# Nanobody replacements against a PD-(D/E)XK nuclease family transposase

Target, a PD-(D/E)XK nuclease family transposase: MKTISLNGKDFSLKYTLRAFFVFETISGYPFQFGKMLDEFLLFYSFLLASNQELFKMEFEEFIELCENDLTLFEQFKEFILDEIKLRSQSAGNDVKKKKVTTRKRKP

Starting nanobody, numbered sequentially along the chain like the target: DVQLVESGGGVVQPGGSLRLSCVASGYTSNILYTGWYRQAPGKEREKVAHINVLGGTWYADSAKGRFTISRDESKNTVYLQMNSLRPEDTAAYYCRAFSGSTLEDYWGQGTLVTVSS

Folding the sequences together gives this model.
């Protein structure tokens, strides 16, 4: 969980499946990196999912805010990449442990 | 494309109630939020309320405590329940939907609400 400030008000960012499902509901397709607009829609989707009662900004207002403060999108990107790295490292460590253990027992 | 049709407007005395309906048709599965706006004679259009894809609601100060926005997904309908109506609420009321897939607004043609004694 991370905190990001928008117009002086703090909001949460929580890495959840719900946030990705919100993106899918809005856009009509699952998220993939590469399209700038989709990455901003994902950011907006995370804010909606993580702050259901507090985040009430319309998308056009949100985009204008991001245009006026470029650090907002960079903070979101860092949050997402950090969470992906943590989850990939945990999964990779488990796979490497199992592979090494299985090879020693098999041969 | 999304089409919106409002209904439920009419003439009512101060303190009365009305329920506005906004029926959406067409490709409605990707609507990010649906809202109500109003425009009184000689005034600019103002936002009254919205309900977003997660059911979260927003109300203008003039509407809080008197108006309730809700959604019936099975009918593709968004309602505005207006209670304790005042002469200042007299306006044309418009439904607006914002699509996440097209990033465009869709507007209804409006329904007239008149509050007078």
């Amino acid at each position: 969980m991370k905190t990001i400030s928008l117009n002086g008000k703090d909001f949460s960012l929580k890495y959840t499946l719900r946030a990705f499902f919100v993106f899918e509901t809005i856009s009509g397709y699952p998220f993939q990196f590469g399209k700038m607009l989709d990455e901003f829609l994902l950011f907006y989707s995370f804010l909606l999912a993580s702050n259901q009662e507090l985040f009430k900004m319309e998308f056009e207002e949100f985009i204008e805010l991001c245009e006026n403060d470029l650090t907002l999108f960079e903070q979101f990107k860092e949050f997402i990449l950090d969470e992906i790295k943590l989850r990939s490292q945990s999964a990779g460590n488990d796979v490497k442990k199992k592979k090494v253990t299985t090879r020693k027992r098999k041969p | 494309d999304v089409q919106l049709v409002e209904s439920g407007g009419g003439v009512v005395q101060p303190g009365g109630s009305l329920r506005l309906s906004c029926v959406a048709s067409g490709y409605t599965s990707n609507i990010l939020y649906t809202g109500w706006y109003r425009q009184a004679p000689g005034k600019e259009r103002e936002k009254v309320a919205h309900i977003n894809v997660l059911g979260g609601t927003w109300y203008a100060d003039s509407a809080k405590g008197r108006f309730t926005i809700s959604r019936d997904e099975s009918k593709n309908t968004v309602y505005l329940q207006m209670n304790s109506l005042r002469p200042e609420d007299t306006a044309a009321y418009y439904c607006r939907a914002f699509s996440g897939s097209t990033l465009e607004d869709y507007w209804g043609q409006g329904t007239l609400v008149t509050v007078s004694s």

All structures were computed, and every binding outcome is a prediction from a modeled interface, not a measurement.

## Trial 1: Gly56→Ser

Gly56 in CDR2 only grazed target Gln52. With the starting design as the baseline, Gly56→Ser raised predicted affinity. Ser56 lay against Gln52 and hydrogen-bonded to its backbone and to target Lys56, so a small hydroxyl side chain probably suited this polar loop. The variant became the parent sequence, the best design so far and the basis for further replacements.

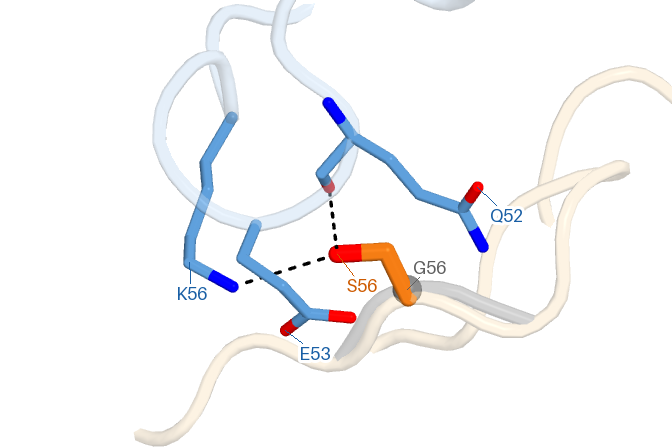
Gly56→Ser beside target Gln52, Glu53 and Lys56, with the old side chain gray, the new one orange and target residues blue. Dashes in these pictures mark polar contacts in a single prediction; the text follows the consensus of the predictions, so the two can differ.

## Trial 2: Phe98→Tyr + Asp105→Ser

In CDR3, Phe98 rested against target Phe59, while Asp105 had no lasting contact. Predicted binding by the variant surpassed that of the parent sequence. Tyr98 kept Phe59 and also reached target Glu60; Ser105 remained unengaged. Either the wider contact or the removal of a negative charge, which lay near Glu60 in the starting model, could have helped. Both replacements were carried forward.

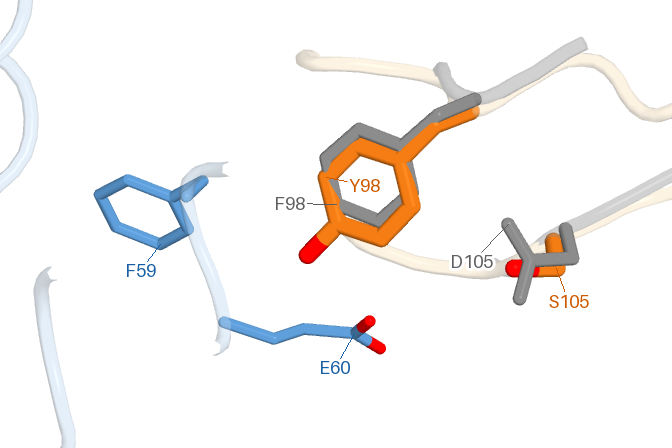
Phe98→Tyr + Asp105→Ser with target Phe59 and Glu60.

## Trial 3: Leu103→Tyr

Leu103 in CDR3 made hydrophobic contact with target Leu37 and Phe59. For Leu103→Tyr, predicted affinity stayed about level with the parent sequence. Tyr103 kept both partners, reached target Leu41, and hydrogen-bonded to target Asp38 and the Leu37 backbone. However, binder Ser101 lost its backbone bond to target Ile26, possibly offsetting the gains. Leu103 was retained.

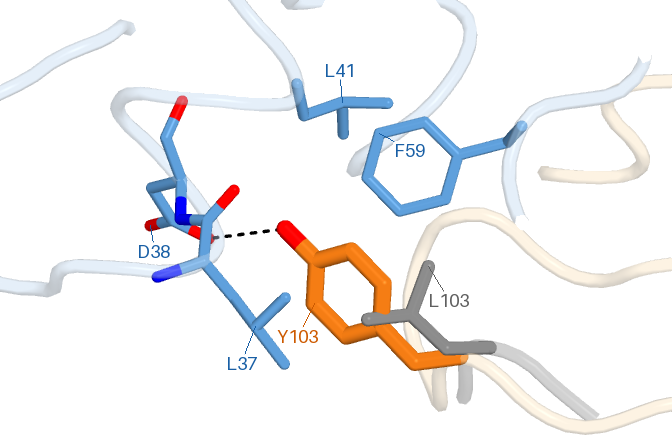
Leu103→Tyr with target Leu37, Asp38, Leu41 and Phe59.

## Trial 4: Leu32→Val + Tyr33→Lys

In CDR1, Leu32 touched target Ile26 and Tyr44, while Tyr33 lay along target Glu58 and hydrogen-bonded to the Phe59 backbone. Against the parent sequence, the pair sharply lowered predicted affinity. The variant could not be placed reliably on the target. A shorter side chain at 32 or the missing ring at 33 might have been responsible.

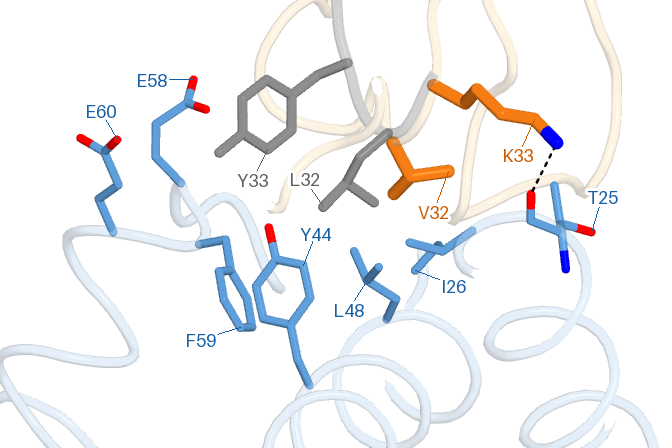
Leu32→Val + Tyr33→Lys near target Ile26, Tyr44, Glu58 and Phe59.

## Trial 5: Ser56→His + Gly100→Val

Ser56 hydrogen-bonded to target Gln52 and Lys56; Gly100 in CDR3 brushed target Ile26, Ser27 and Leu41. Predicted binding trailed far behind that of the parent sequence. His56 touched target Gln52 and Glu53 without the serine's hydrogen bonds, and Val100 pressed against Ile26 and Leu41. Binder Asn30 switched backbone partners, and binder Tyr37 lost its bond to target Glu58. The added bulk may have disturbed the fit, though neither replacement was isolated.

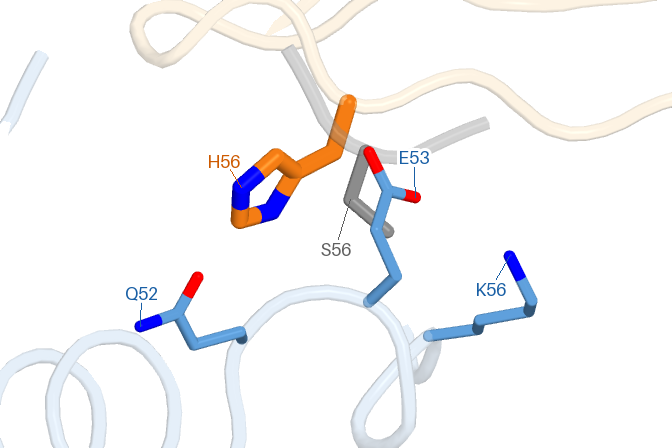
Ser56→His beside target Gln52, Glu53 and Lys56.

## Trial 6: Leu54→Asn + Ser56→Thr

Leu54 in CDR2 sat against target Val22, Leu48 and Gln52, its backbone bonded to Gln52, which Ser56 also held. Predicted affinity fell steeply relative to the parent sequence. No dependable binding arrangement emerged. Polar asparagine may have suited the hydrophobic patch poorly, or threonine's extra methyl may have crowded the loop.

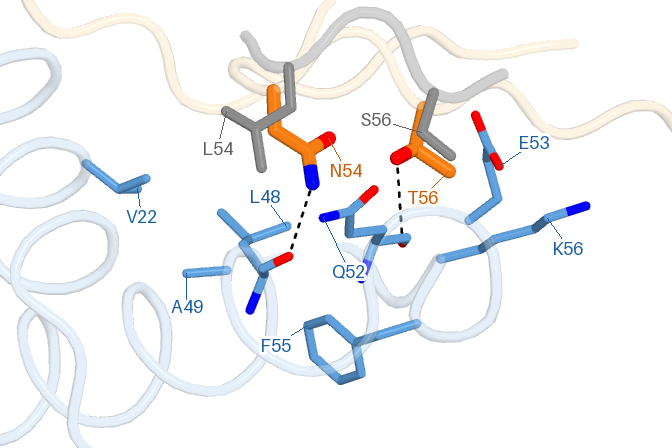
Leu54→Asn + Ser56→Thr near target Val22, Leu48, Gln52 and Lys56.

## Trial 7: Tyr98→Trp

Tyr98 contacted target Phe59 and Glu60. With the parent sequence as the baseline, Tyr98→Trp greatly lowered predicted affinity. Trp98 kept both contacts and added a hydrogen bond to Glu60, while binder Val53 lost touch with target Ile26. The larger ring may have shifted the binder, but these contacts did not explain so large a loss.

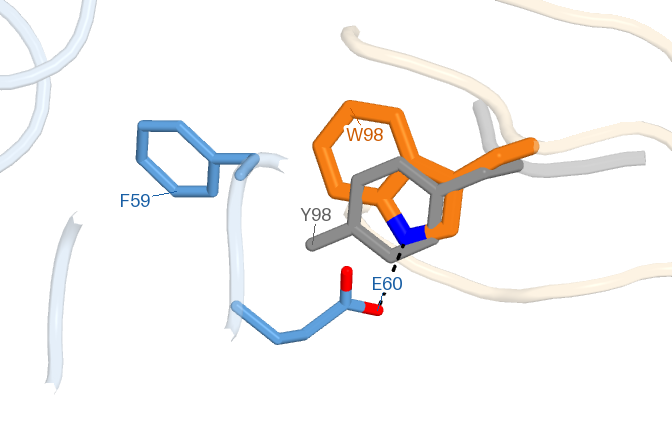
Tyr98→Trp with target Phe59 and Glu60.

## Trial 8: Leu54→Arg

Leu54 covered target Val22, Leu48 and Gln52. Predicted binding by the Leu54→Arg variant resembled that of the parent sequence. The nanobody docked differently, however: Arg54 formed a salt bridge with target Asp38, hydrogen-bonded to target Tyr29 and the Leu37 backbone, and touched target Leu41 and Phe59. The tie therefore did not show that arginine suited the original patch. Leu54 stayed.

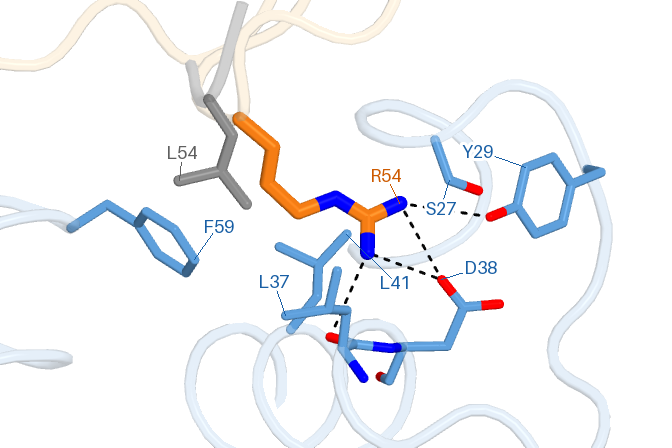
Leu54→Arg with target Tyr29, Leu37, Asp38, Leu41 and Phe59, the old binder laid onto the new pose.

## Trial 9: Tyr33→Leu + Tyr98→Phe

Tyr33 engaged target Glu58 and the Phe59 backbone, and Tyr98 met target Phe59 and Glu60. For this variant, predicted affinity fell far below that of the parent sequence. Both positions left those partners: Leu33 skimmed target Thr25 and Ile26, and Phe98 rested on Thr25. Losing the tyrosines apparently released the binder from the target's Glu58–Glu60 stretch.

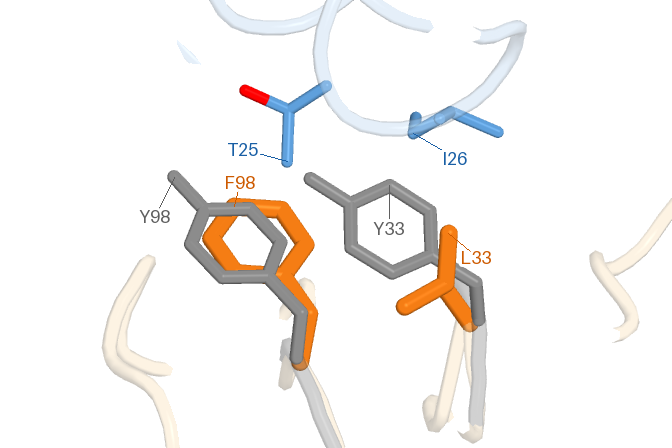
Tyr33→Leu + Tyr98→Phe with target Thr25 and Ile26, the old binder laid onto the new pose.

## Trial 10: Tyr33→Phe + Tyr98→Phe

Tyr33 and Tyr98 both faced target Glu58–Glu60, and these replacements removed only their hydroxyls. Against the parent sequence, they sharply lowered predicted affinity, and the modeled placement became uncertain. Since earlier designs had docked with Phe98, the loss of Tyr33's bond to the target Phe59 backbone was the likelier cause, though it was not tested alone.

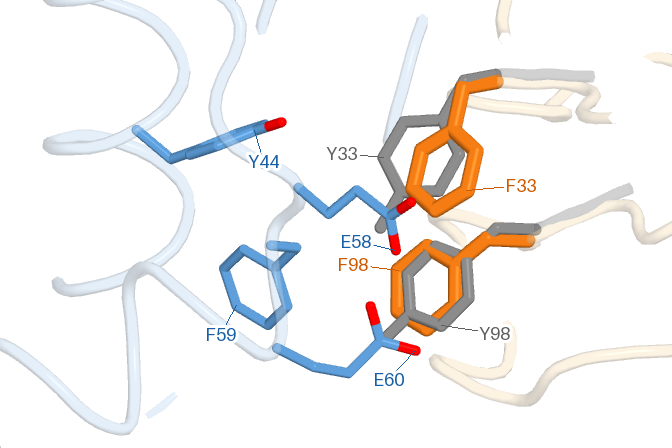
Tyr33→Phe + Tyr98→Phe near target Glu58, Phe59 and Glu60.

## Trial 11: Gly100→Asn

Gly100 made only glancing contact with target Ile26, Ser27 and Leu41. Predicted binding by Gly100→Asn trailed that of the parent sequence by a wide margin. The complex had no trustworthy geometry. Together with the Val100 variant, this suggested little room for a side chain, or a loop shape that depended on glycine.

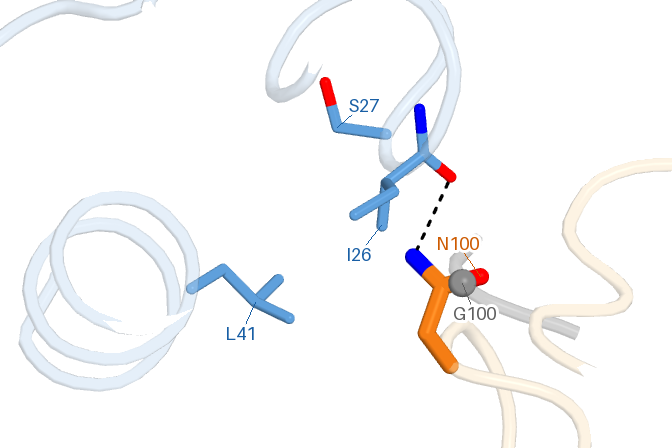
Gly100→Asn near target Ile26, Ser27 and Leu41.

## Trial 12: Asn30→Trp

Asn30 in CDR1 hydrogen-bonded to the target Thr25 backbone and touched target Ile26. For Asn30→Trp, predicted affinity dropped far below that of the parent sequence. No reliable docking was found. The bulky indole probably could not reproduce the small amide's close approach to the backbone.

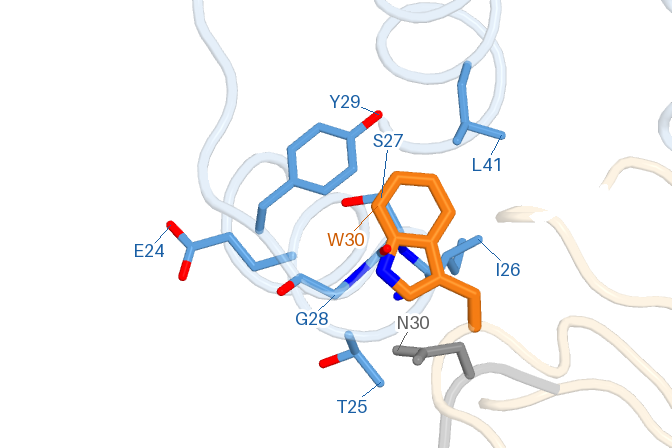
Asn30→Trp near target Thr25, Ile26 and Ser27, the variant laid onto the earlier design's pose.

## Trial 13: Arg96→His

Arg96 in CDR3 formed salt bridges with target Glu58 and Glu60. With the parent sequence as the baseline, Arg96→His greatly lowered predicted affinity. His96 held no persistent contact, and binder Ser56 lost its bond to target Lys56. Histidine, shorter and mostly neutral, likely lacked the reach and charge these glutamates favored.

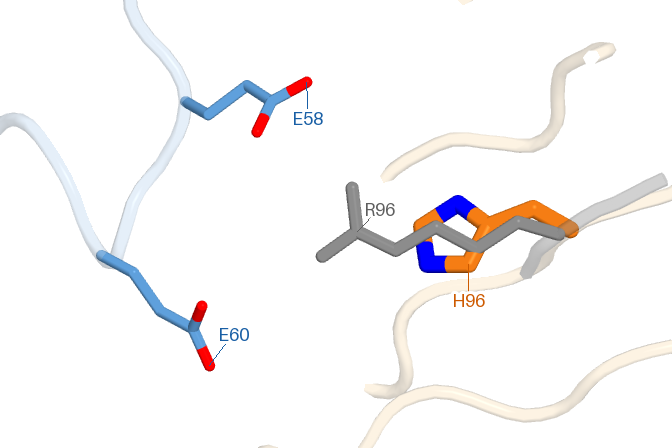
Arg96→His with target Glu58 and Glu60.

## Trial 14: Leu54→Met

Leu54 nestled against target Val22, Leu48 and Gln52. Predicted binding by Leu54→Met trailed that of the parent sequence. Met54 kept Val22, Gln52 and the backbone hydrogen bond, but lost Leu48. In this pose, branched leucine seemed to fill the patch better than a flexible, unbranched chain.

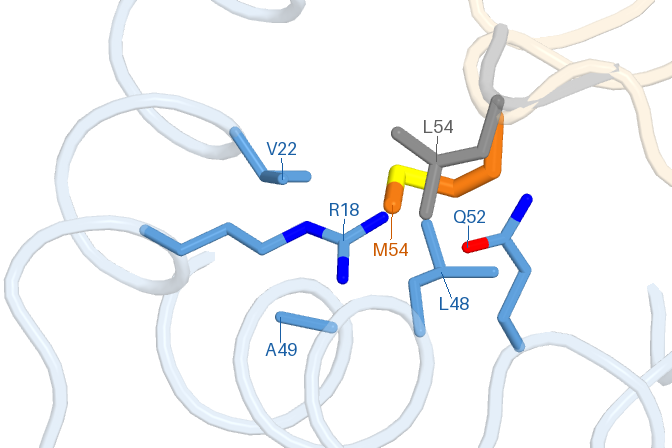
Leu54→Met with target Val22, Leu48 and Gln52.

## Trial 15: Asn30→His + Gly100→Gln

Asn30 bonded to the target Thr25 backbone, and both it and Gly100 bordered target Ile26. Predicted affinity fell steeply relative to the parent sequence. The model gave no credible placement. Enlarging either position alone had already been costly, so both replacements might have crowded this region.

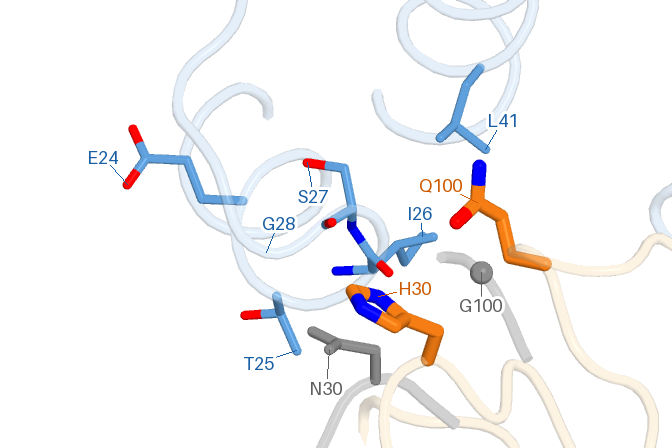
Asn30→His + Gly100→Gln near target Thr25, Ile26, Ser27 and Leu41.

## Trial 16: Leu54→Val + Tyr98→Asn

Leu54 contacted target Val22, Leu48 and Gln52, while Tyr98 contacted target Phe59 and Glu60. Against the parent sequence, the pair sharply lowered predicted affinity. The binder's position was unresolved. Both side chains were smaller and may have left gaps, but their effects could not be separated.

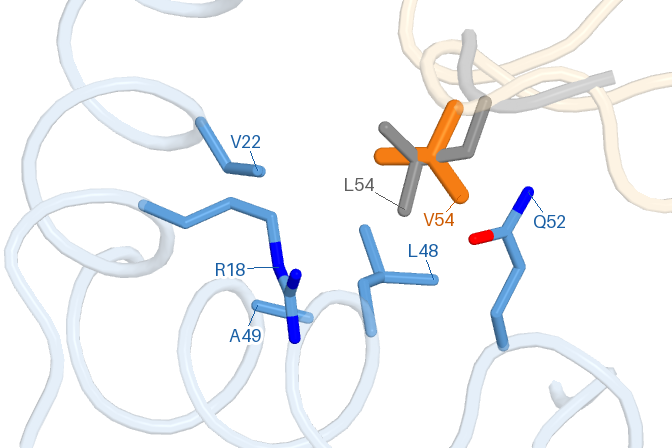
Leu54→Val near target Val22, Leu48 and Gln52.

## Trial 17: Ser101→Tyr

Ser101 in CDR3 shared a backbone-to-backbone hydrogen bond with target Ile26. Predicted binding by Ser101→Tyr lagged far behind that of the parent sequence. Tyr101 lost the bond and only grazed target Ile26 and Ser27. Its ring may have held the backbones apart without supplying useful contact of its own.

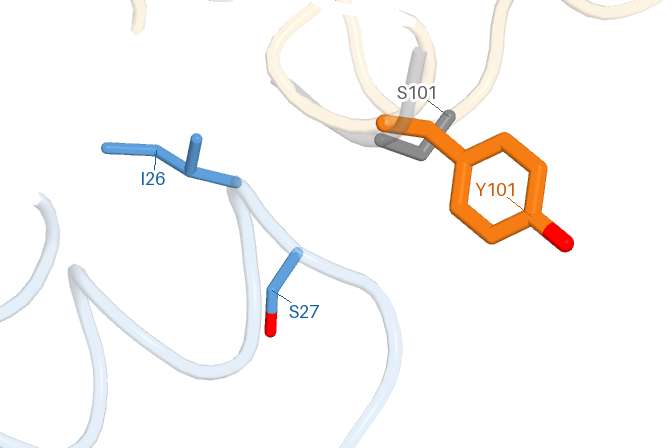
Ser101→Tyr with target Ile26 and Ser27.

## Trial 18: His50→Tyr + Ser101→Val

His50 in CDR2 lightly touched target Lys56 and Glu58, and Ser101 held the target Ile26 backbone. For this variant, predicted affinity fell far below that of the parent sequence. No convincing complex was obtained. The previous trial cast suspicion on position 101, leaving the effect of Tyr50 unknown.

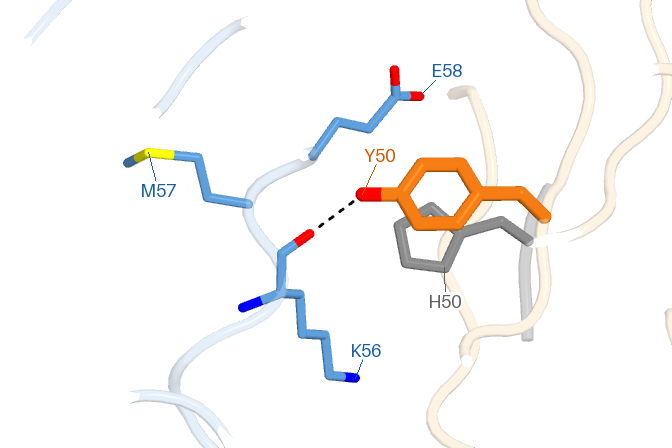
His50→Tyr near target Lys56, Met57 and Glu58.

## Trial 19: Leu32→Ile + His50→Trp

Leu32 touched target Ile26 and Tyr44, while His50 just reached target Lys56 and Glu58. With the parent sequence as the baseline, the pair raised predicted affinity. Ile32 kept Ile26 but lost Tyr44, Trp50 lay against Lys56, and binder Ser56 exchanged its bond to Lys56 for one to target Glu53. An indole covering the lysine's aliphatic stem was a plausible benefit, though neither replacement was isolated. Both were kept.

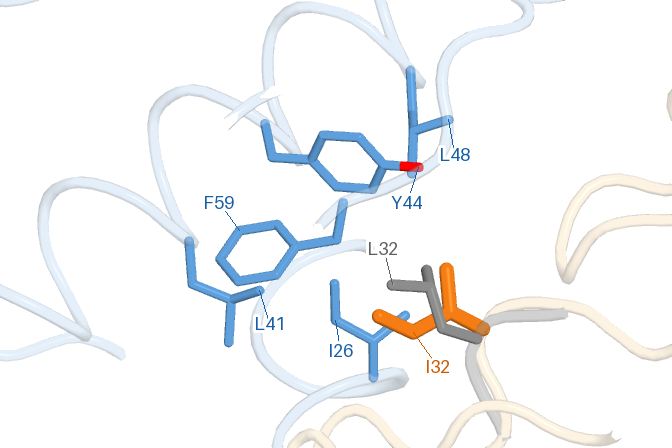
Leu32→Ile with target Ile26 and Tyr44.

## Final design and target preferences

The best design combined Leu32→Ile + His50→Trp + Gly56→Ser + Phe98→Tyr + Asp105→Ser. It was predicted to bind far better than the start, with moderate confidence in the modeled interface.

Final sequence: DVQLVESGGGVVQPGGSLRLSCVASGYTSNIIYTGWYRQAPGKEREKVAWINVLGSTWYADSAKGRFTISRDESKNTVYLQMNSLRPEDTAAYYCRAYSGSTLESYWGQGTLVTVSS

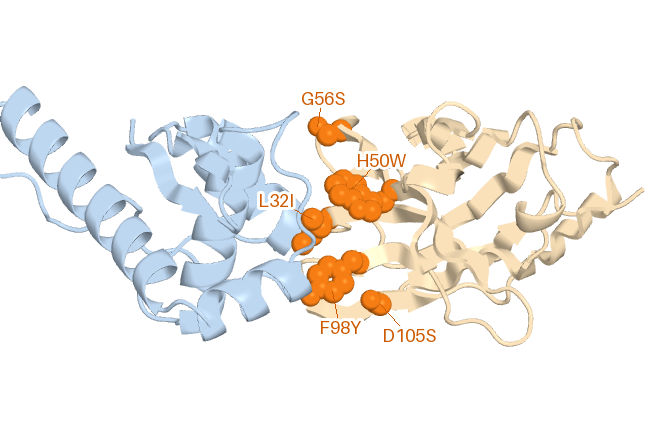
The final complex, with the target pale blue, the binder pale orange and side chains that differ from the start as orange spheres.

At target Glu58–Glu60, the predictions favored positive charge from binder Arg96, accompanied by the unvaried Lys47, and tyrosines at binder positions 33 and 98. Binder Leu103 covered target Leu37 and Phe59, where tyrosine offered no net gain.

Around target Thr25 and Ile26, they favored compact binder residues: Asn30 and Ser101 for backbone hydrogen bonds, glycine at 100, and aliphatic Ile32 and Val53 against Ile26. Along target Leu48–Lys56, they favored binder Leu54 for hydrophobic fit and Ser56 for hydrogen bonding, with binder Trp50 and Trp58 against the lysine.

The predictions argued against enlarging binder positions 30, 98, 100 or 101, removing the charge at 96, or stripping the hydroxyls from Tyr33 and Tyr98 together. Extra local contacts did not reliably help when contacts elsewhere were lost.